The target is an Hpt domain-containing protein from Acetobacteraceae.

Target sequence: MYDRSQGANSPVFQPGREPSAMPNDQAFLATRHGPVLAGLCADELRERHPRIQAAAAAGDFRGLQAEAHALRGVAANFGLGVLAEDLLALETAARQSDADRLRSLLGRLPDEVAKALTALGQNKP

Starting nanobody, numbered sequentially along its chain: QLQLVESGGGLVQAGGSMRLSCAASRNIDLFAMGWHRQAPGKQRELVAKISRDSPTYADSVKGRFTISRDNTKNTVYLQMNSLKVEDTAVYYCAAENLVTLKSYWGQGTQVTVSS

Here is the predicted structure of the unmutated complex.
Amino acid sequence: MYDRSQGANSPVFQPGREPSAMPNDQAFLATRHGPVLAGLCADELRERHPRIQAAAAAGDFRGLQAEAHALRGVAANFGLGVLAEDLLALETAARQSDADRLRSLLGRLPDEVAKALTALGQNKP
Amino acid sequence: QLQLVESGGGLVQAGGSMRLSCAASRNIDLFAMGWHRQAPGKQRELVAKISRDSPTYADSVKGRFTISRDNTKNTVYLQMNSLKVEDTAVYYCAAENLVTLKSYWGQGTQVTVSS
């Protein structure tokens, strides 16, 4: 009938709504995709982050670029925007052979991964 | 792990020339490359280093030795001219990862300059 109509839709949600029953950030991200999918995302973070660090240590910057690209896709799919932006920057710095920026971004990455794991409700000792 | 393999060493008469090669197992764009040497009974010393495009040399070899790199072949060279008996040493290829500052070393190649 006519419900394609109004692609002038507002974004799915606007910051003005009052989410008095909204879960905290960790629970919100975990329930957004279900516990199984949040666990799979956390598994990807735990697997690929060390591969990025190991590639840098081995001098394999093409491999680093590929791993950063793959993990960025996972981060974006799970709404981990800050991590996704950092991984894009890392991929770009590797492509541009920017050693100073690579060093800076790799130094920040462990903290950003830890924050992402906490947001997924998956930060374990 | 970056691996480095030196070649080209051997015996040469004083006044002669020799070229050393160092093959790297990976792309070297993000590495500083260099040659060090160790004569018997002496400490290892830097001979020549090349960052992306800027070579530097030990004073004892300036004007006689030339370092160069070919990143498309992942290879670094040391052209040694006007060799002296004092240049006799084991020559090591070295790399420094410009991102992690980790160093990598070859096994070395012997250069012997006879008078």

The structures here are computed, and every effect on binding is a prediction, not a measurement.

What does V99S, in the nanobody's CDR3 loop, do to the starting design? It is expected to reduce affinity sharply. The binder's Val99 rests against the target's Phe61, Ala99, Leu102 and Arg103, and its backbone hydrogen-bonds to Arg103. With serine, the binder cannot be placed reliably, probably because a small polar side chain covers this largely hydrophobic patch poorly.

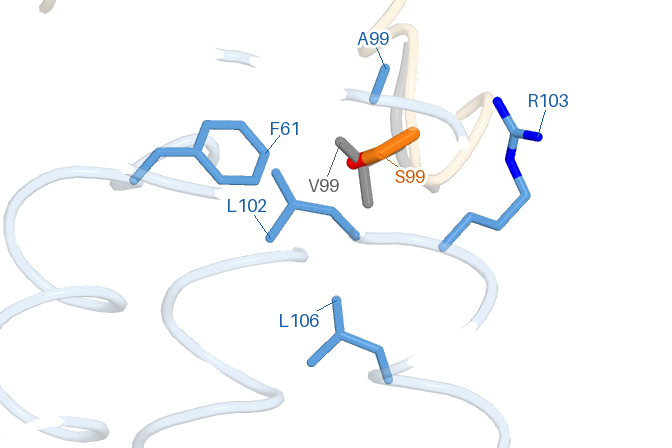
V99S overlaid on the starting pose, with the old side chain gray, the new one orange, and target Phe61, Leu102 and Arg103 blue. Only one of the repeated predictions is pictured each time, with dashes for its possible hydrogen bonds; only those that persist from model to model count as bonds in the text.

How does the more conservative V99I fare? It comes out behind the starting design in the prediction. Isoleucine keeps valine's branched, nonpolar character, yet its contacts are uncertain. The space beside the target's Phe61 and Leu102 may be too tight for an extra carbon.

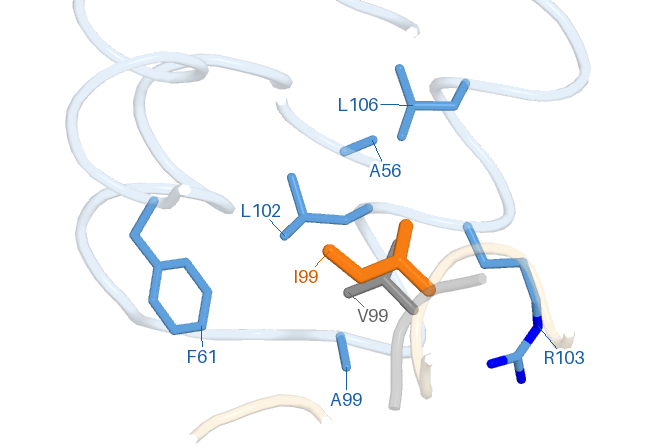
V99I beside target Phe61, Ala99, Leu102 and Arg103.

What about an aromatic side chain, V99W? The calculation strongly disfavors it and yields no dependable complex. Tryptophan offers plenty of hydrophobic surface, but its broad rings presumably cannot fit where valine sits.

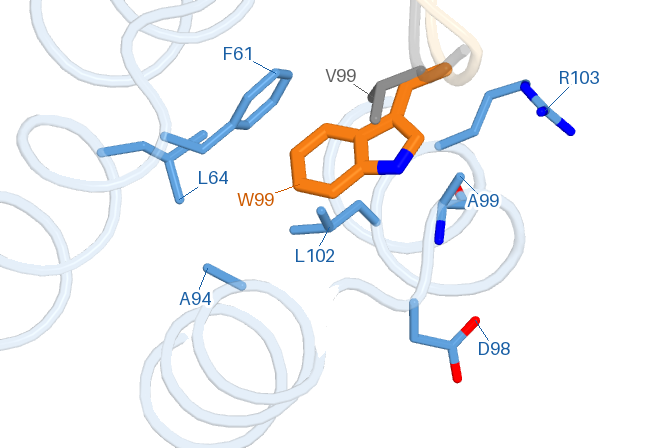
V99W overlaid on the starting pose, near target Phe61, Ala99 and Leu102.

How does CDR1 respond to L30Y? The mutation is predicted to be deleterious. The binder's Leu30 lies against the target's Phe61, Ser97, Ala99 and Leu102, sharing a patch with the CDR3 valine. Tyrosine's placement is unresolved, though its ring and hydroxyl may suit that surface less well.

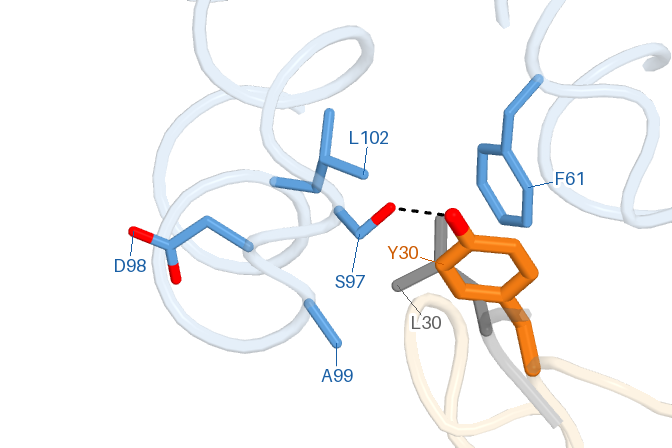
L30Y beside target Phe61, Ser97, Ala99 and Leu102.

What happens with L98V in CDR3? Affinity is expected to fall. The binder's Leu98 hydrogen-bonds to the target's Arg103 through its backbone, which valine could also do in principle. No clear binding arrangement emerges, but branching nearer the backbone might alter the loop's shape.

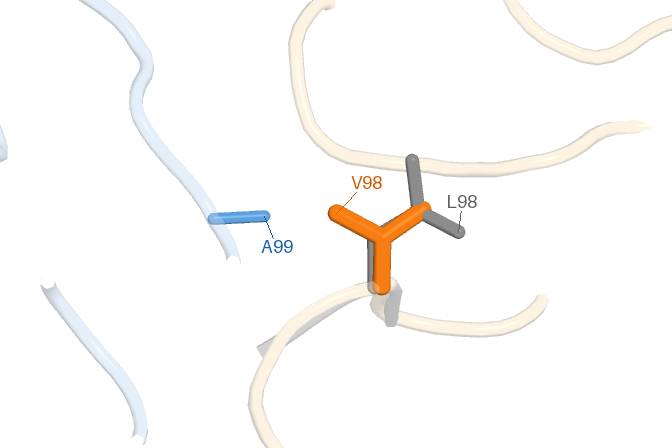
L98V overlaid on the starting pose, near target Ala99.

What follows from R52I in CDR2? This trial is disfavored by the calculation. The binder's Arg52 donates a hydrogen bond to the backbone of the target's Ser97. An isoleucine side chain cannot do so, a plausible cost, although the variant's own contacts remain uncertain.

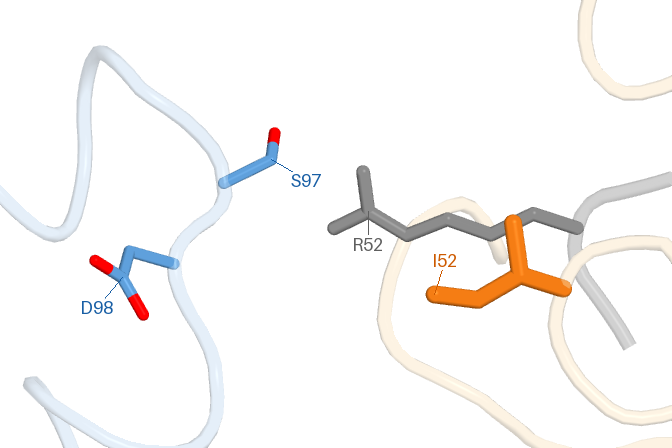
R52I beside target Ser97 and Asp98.

How is a positive charge received in L30K? It comes out far behind in the prediction, with no trustworthy pose. Replacing leucine beside the target's Phe61 and Leu102 would likely put a charged group where water cannot easily stabilize it.

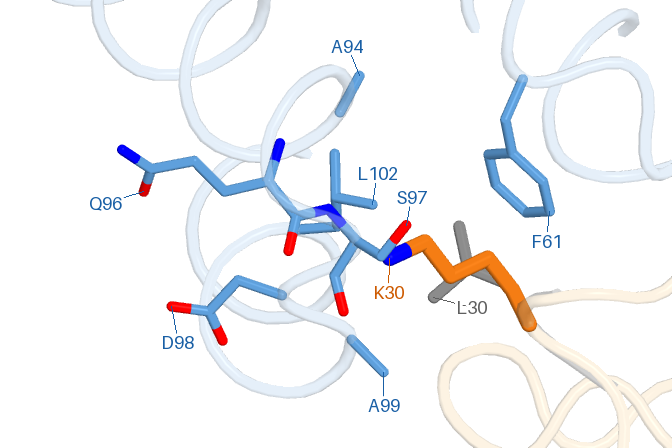
L30K overlaid on the starting pose, near target Phe61, Ser97 and Leu102.

What does the single ring of V99F bring? A large loss of affinity is expected. Valine's contacts with the target's Phe61 and Leu102 give way to an ill-defined interface. Alongside isoleucine and tryptophan, this suggests that hydrophobicity cannot compensate for excess size here.

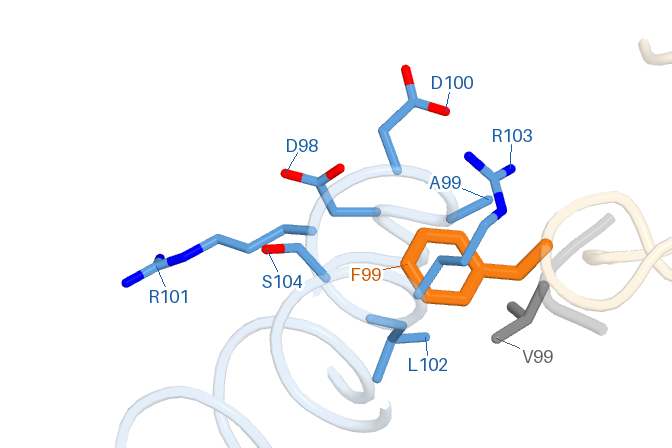
V99F overlaid on the starting pose, near target Ala99, Leu102 and Arg103.

And an acid at that position, V99E? It is predicted to be strongly deleterious. The target's Arg103 might seem a natural partner, but no convincing complex supports that pairing. Glutamate would probably have to bury its charge in the nonpolar space that valine fills.

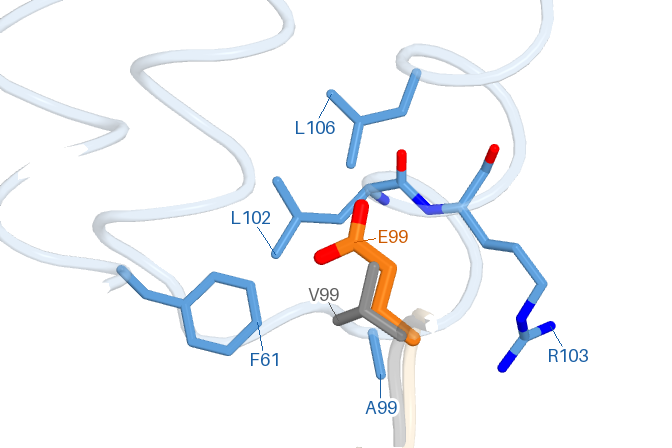
V99E overlaid on the starting pose, near target Phe61, Leu102 and Arg103.

Where does L30W land? It is predicted to be roughly neutral, so the starting design remains the current lead. Like leucine, tryptophan touches the target's Phe61, Ser97, Ala99 and Leu102. Elsewhere, binder Arg26 gives up its packing and salt bridge with target Asp60 and meets Ala58 instead. Binder Asn97 leaves target Phe61 and gains a hydrogen bond to the Ala57 backbone, while binder Leu101 reaches target Arg103. These gains and losses may cancel.

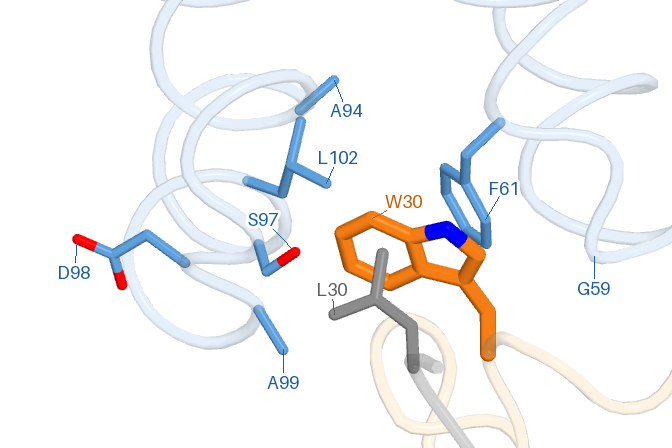
L30W beside target Phe61, Ser97, Ala99 and Leu102.

How does the smaller aromatic of L30F compare with the current lead? The calculation disfavors it. Leucine's fit against the target's Phe61 and Leu102 has no well-defined counterpart in this variant. The contacts do not explain why tryptophan is tolerated when phenylalanine and tyrosine are not.

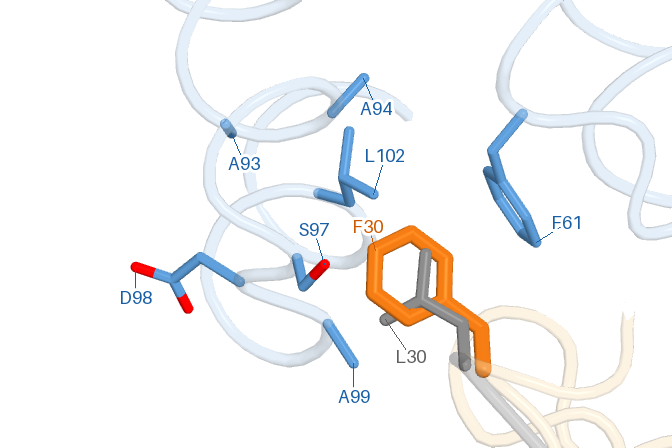
L30F beside target Phe61, Ser97, Ala99 and Leu102.

What is the effect of N97Y in CDR3? It is expected to reduce affinity. The binder's Asn97 hydrogen-bonds to the backbone of the target's Ala56 while leaning on Phe61. Tyrosine cannot be positioned with confidence and may be too long to fill both roles.

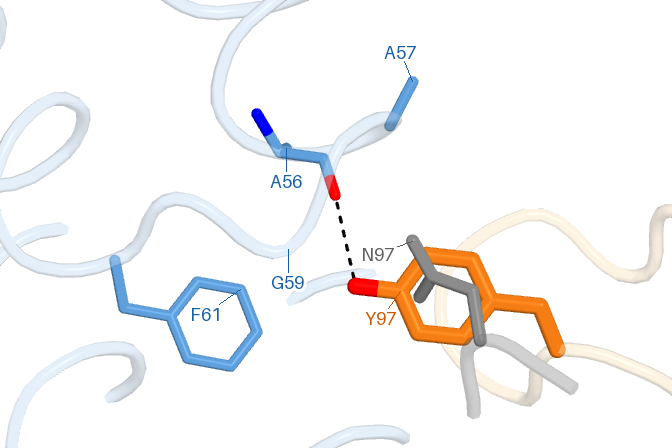
N97Y beside target Ala56, Ala57 and Phe61.

What comes of reversing a CDR3 charge with K102E? The mutation is predicted to be beneficial, and this variant becomes the current lead. Lysine and glutamate both only graze the target's Ala57, while the binder's Gln1 gains a contact with target Ala58. A more negative loop may suit a surface bearing the target's Arg103, though no direct salt bridge appears.

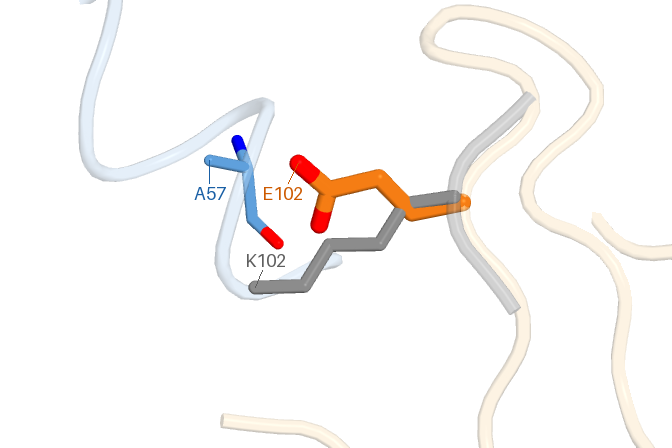
K102E beside target Ala57.

With K102E in place, what does L30Q do? It falls far behind the current lead in the prediction, and its binding mode is unclear. Glutamine is close to leucine in size, so its polar amide is the likely problem against the target's Phe61 and Leu102.

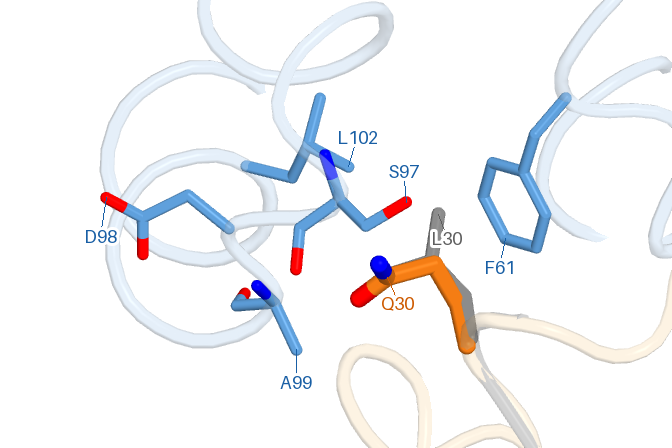
L30Q overlaid on the current lead's pose, near target Phe61, Ser97 and Leu102.

How does CDR3 take to L98P? Reduced affinity is expected. Proline restricts the backbone and lacks an amide hydrogen, so it could disturb the hydrogen bond from binder position 98 to the target's Arg103. As with valine there, altered loop geometry is plausible, but no reliable structure confirms it.

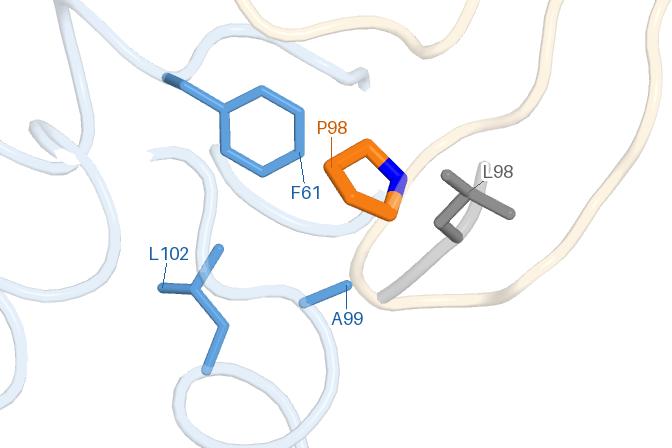
L98P beside target Phe61, Ala99 and Leu102.

What about the short acid of V99D? It is heavily disfavored by the calculation, leaving the binder's position unsettled. Aspartate is near valine's size but would press a charge against the target's Phe61, Ala99 and Leu102, suggesting that compactness alone is not enough.

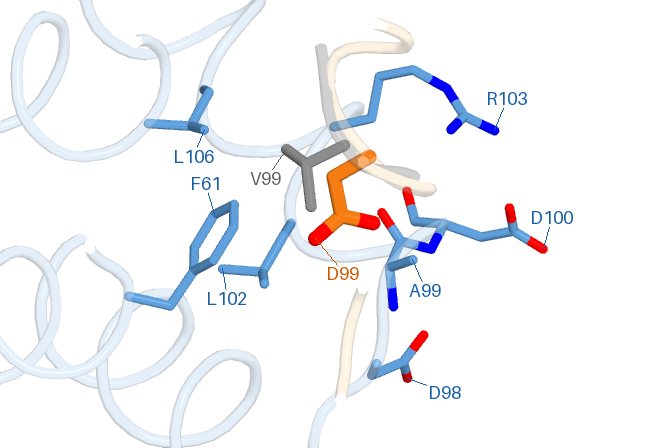
V99D overlaid on the current lead's pose, near target Phe61, Leu102 and Arg103.

What happens when L30V shortens the CDR1 side chain? The mutation is expected to reduce affinity greatly. Valine is still nonpolar, but may lack leucine's reach across the target's Phe61, Ser97, Ala99 and Leu102. Its own contacts cannot be established.

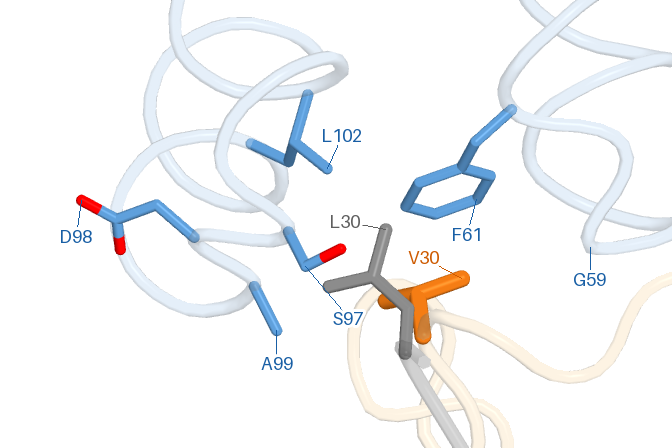
L30V beside target Phe61, Ser97, Ala99 and Leu102.

What does exchanging a hydroxyl for a methyl do in T100V? It is expected to enhance affinity greatly and joins K102E in the current lead. Both side chains at this CDR3 position sit against the target's Ala56, and the contact between binder Gln1 and target Ala58 disappears. Valine keeps threonine's shape, so the benefit probably comes from facing a nonpolar alanine without having to strip water from a hydroxyl.

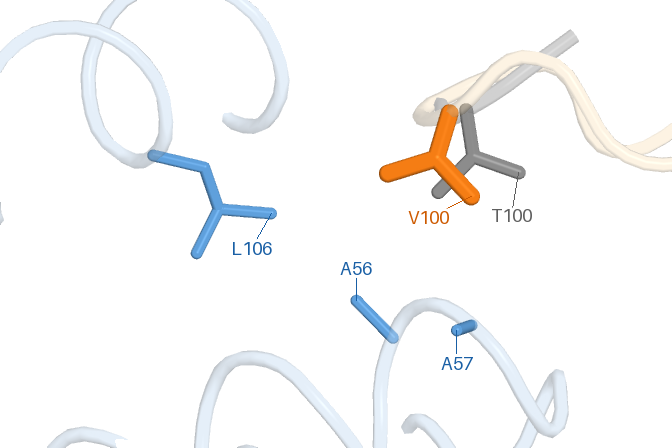
T100V beside target Ala56, Ala57 and Leu106.

How does the neighboring mutation L101D fare? It comes out ahead in the prediction and is carried forward. Neither leucine nor aspartate keeps a consistent contact with the target, so contacts do not explain the result. Aspartate may be better suited to facing water, or its negative charge may help at a distance.

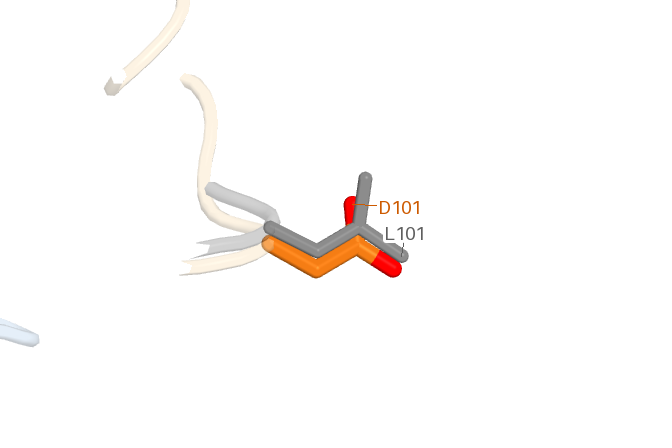
L101D, with no target residue close enough to be drawn.

Which design stands highest overall? The nanobody carrying T100V, L101D and K102E comes out far ahead of the start in the prediction, with a confidently modeled interface.

Final sequence: QLQLVESGGGLVQAGGSMRLSCAASRNIDLFAMGWHRQAPGKQRELVAKISRDSPTYADSVKGRFTISRDNTKNTVYLQMNSLKVEDTAVYYCAAENLVVDESYWGQGTQVTVSS

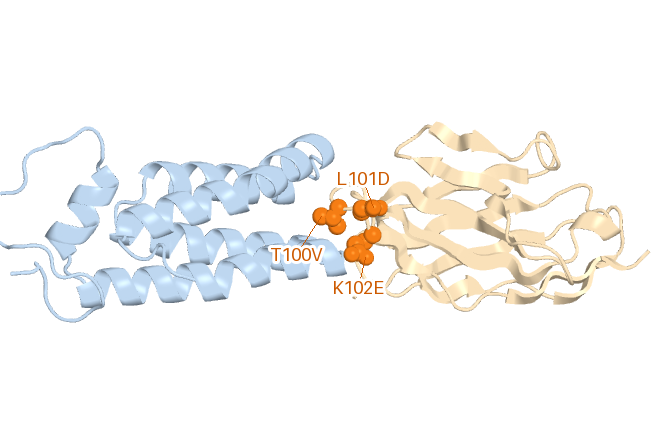
The final complex, with the target pale blue, the binder pale orange and the side chains of T100V, L101D and K102E as orange spheres.

What, then, does this target want from a binder? The predictions favor closely fitted hydrophobic cover for the target's Phe61, Ala99 and Leu102. The binder's Leu30 and Val99 supply it, with Phe31 alongside on target Gly59 and Phe61. Binder position 99 does best with valine, position 30 with leucine or tryptophan, and position 100 with valine against target Ala56.

Around that core, the calculations favor keeping the binder's Asn97 and Leu98, which hydrogen-bond to the target's Ala56 backbone and Arg103, respectively. Binder Arg52 is preferred to isoleucine, although its initial hydrogen bond is not among the final contacts. The modeled rim also includes a salt bridge from binder Arg26 to target Asp60 and a hydrogen bond from binder Tyr104 to the target's Ala57 backbone, neither probed by mutating those residues. Acidic side chains are favored at binder positions 101 and 102, where direct contact is limited or absent.

The predictions argue against polar or charged side chains at binder positions 30 and 99, anything larger than valine at 99, valine, phenylalanine or tyrosine at 30, tyrosine at 97, and valine or proline at 98.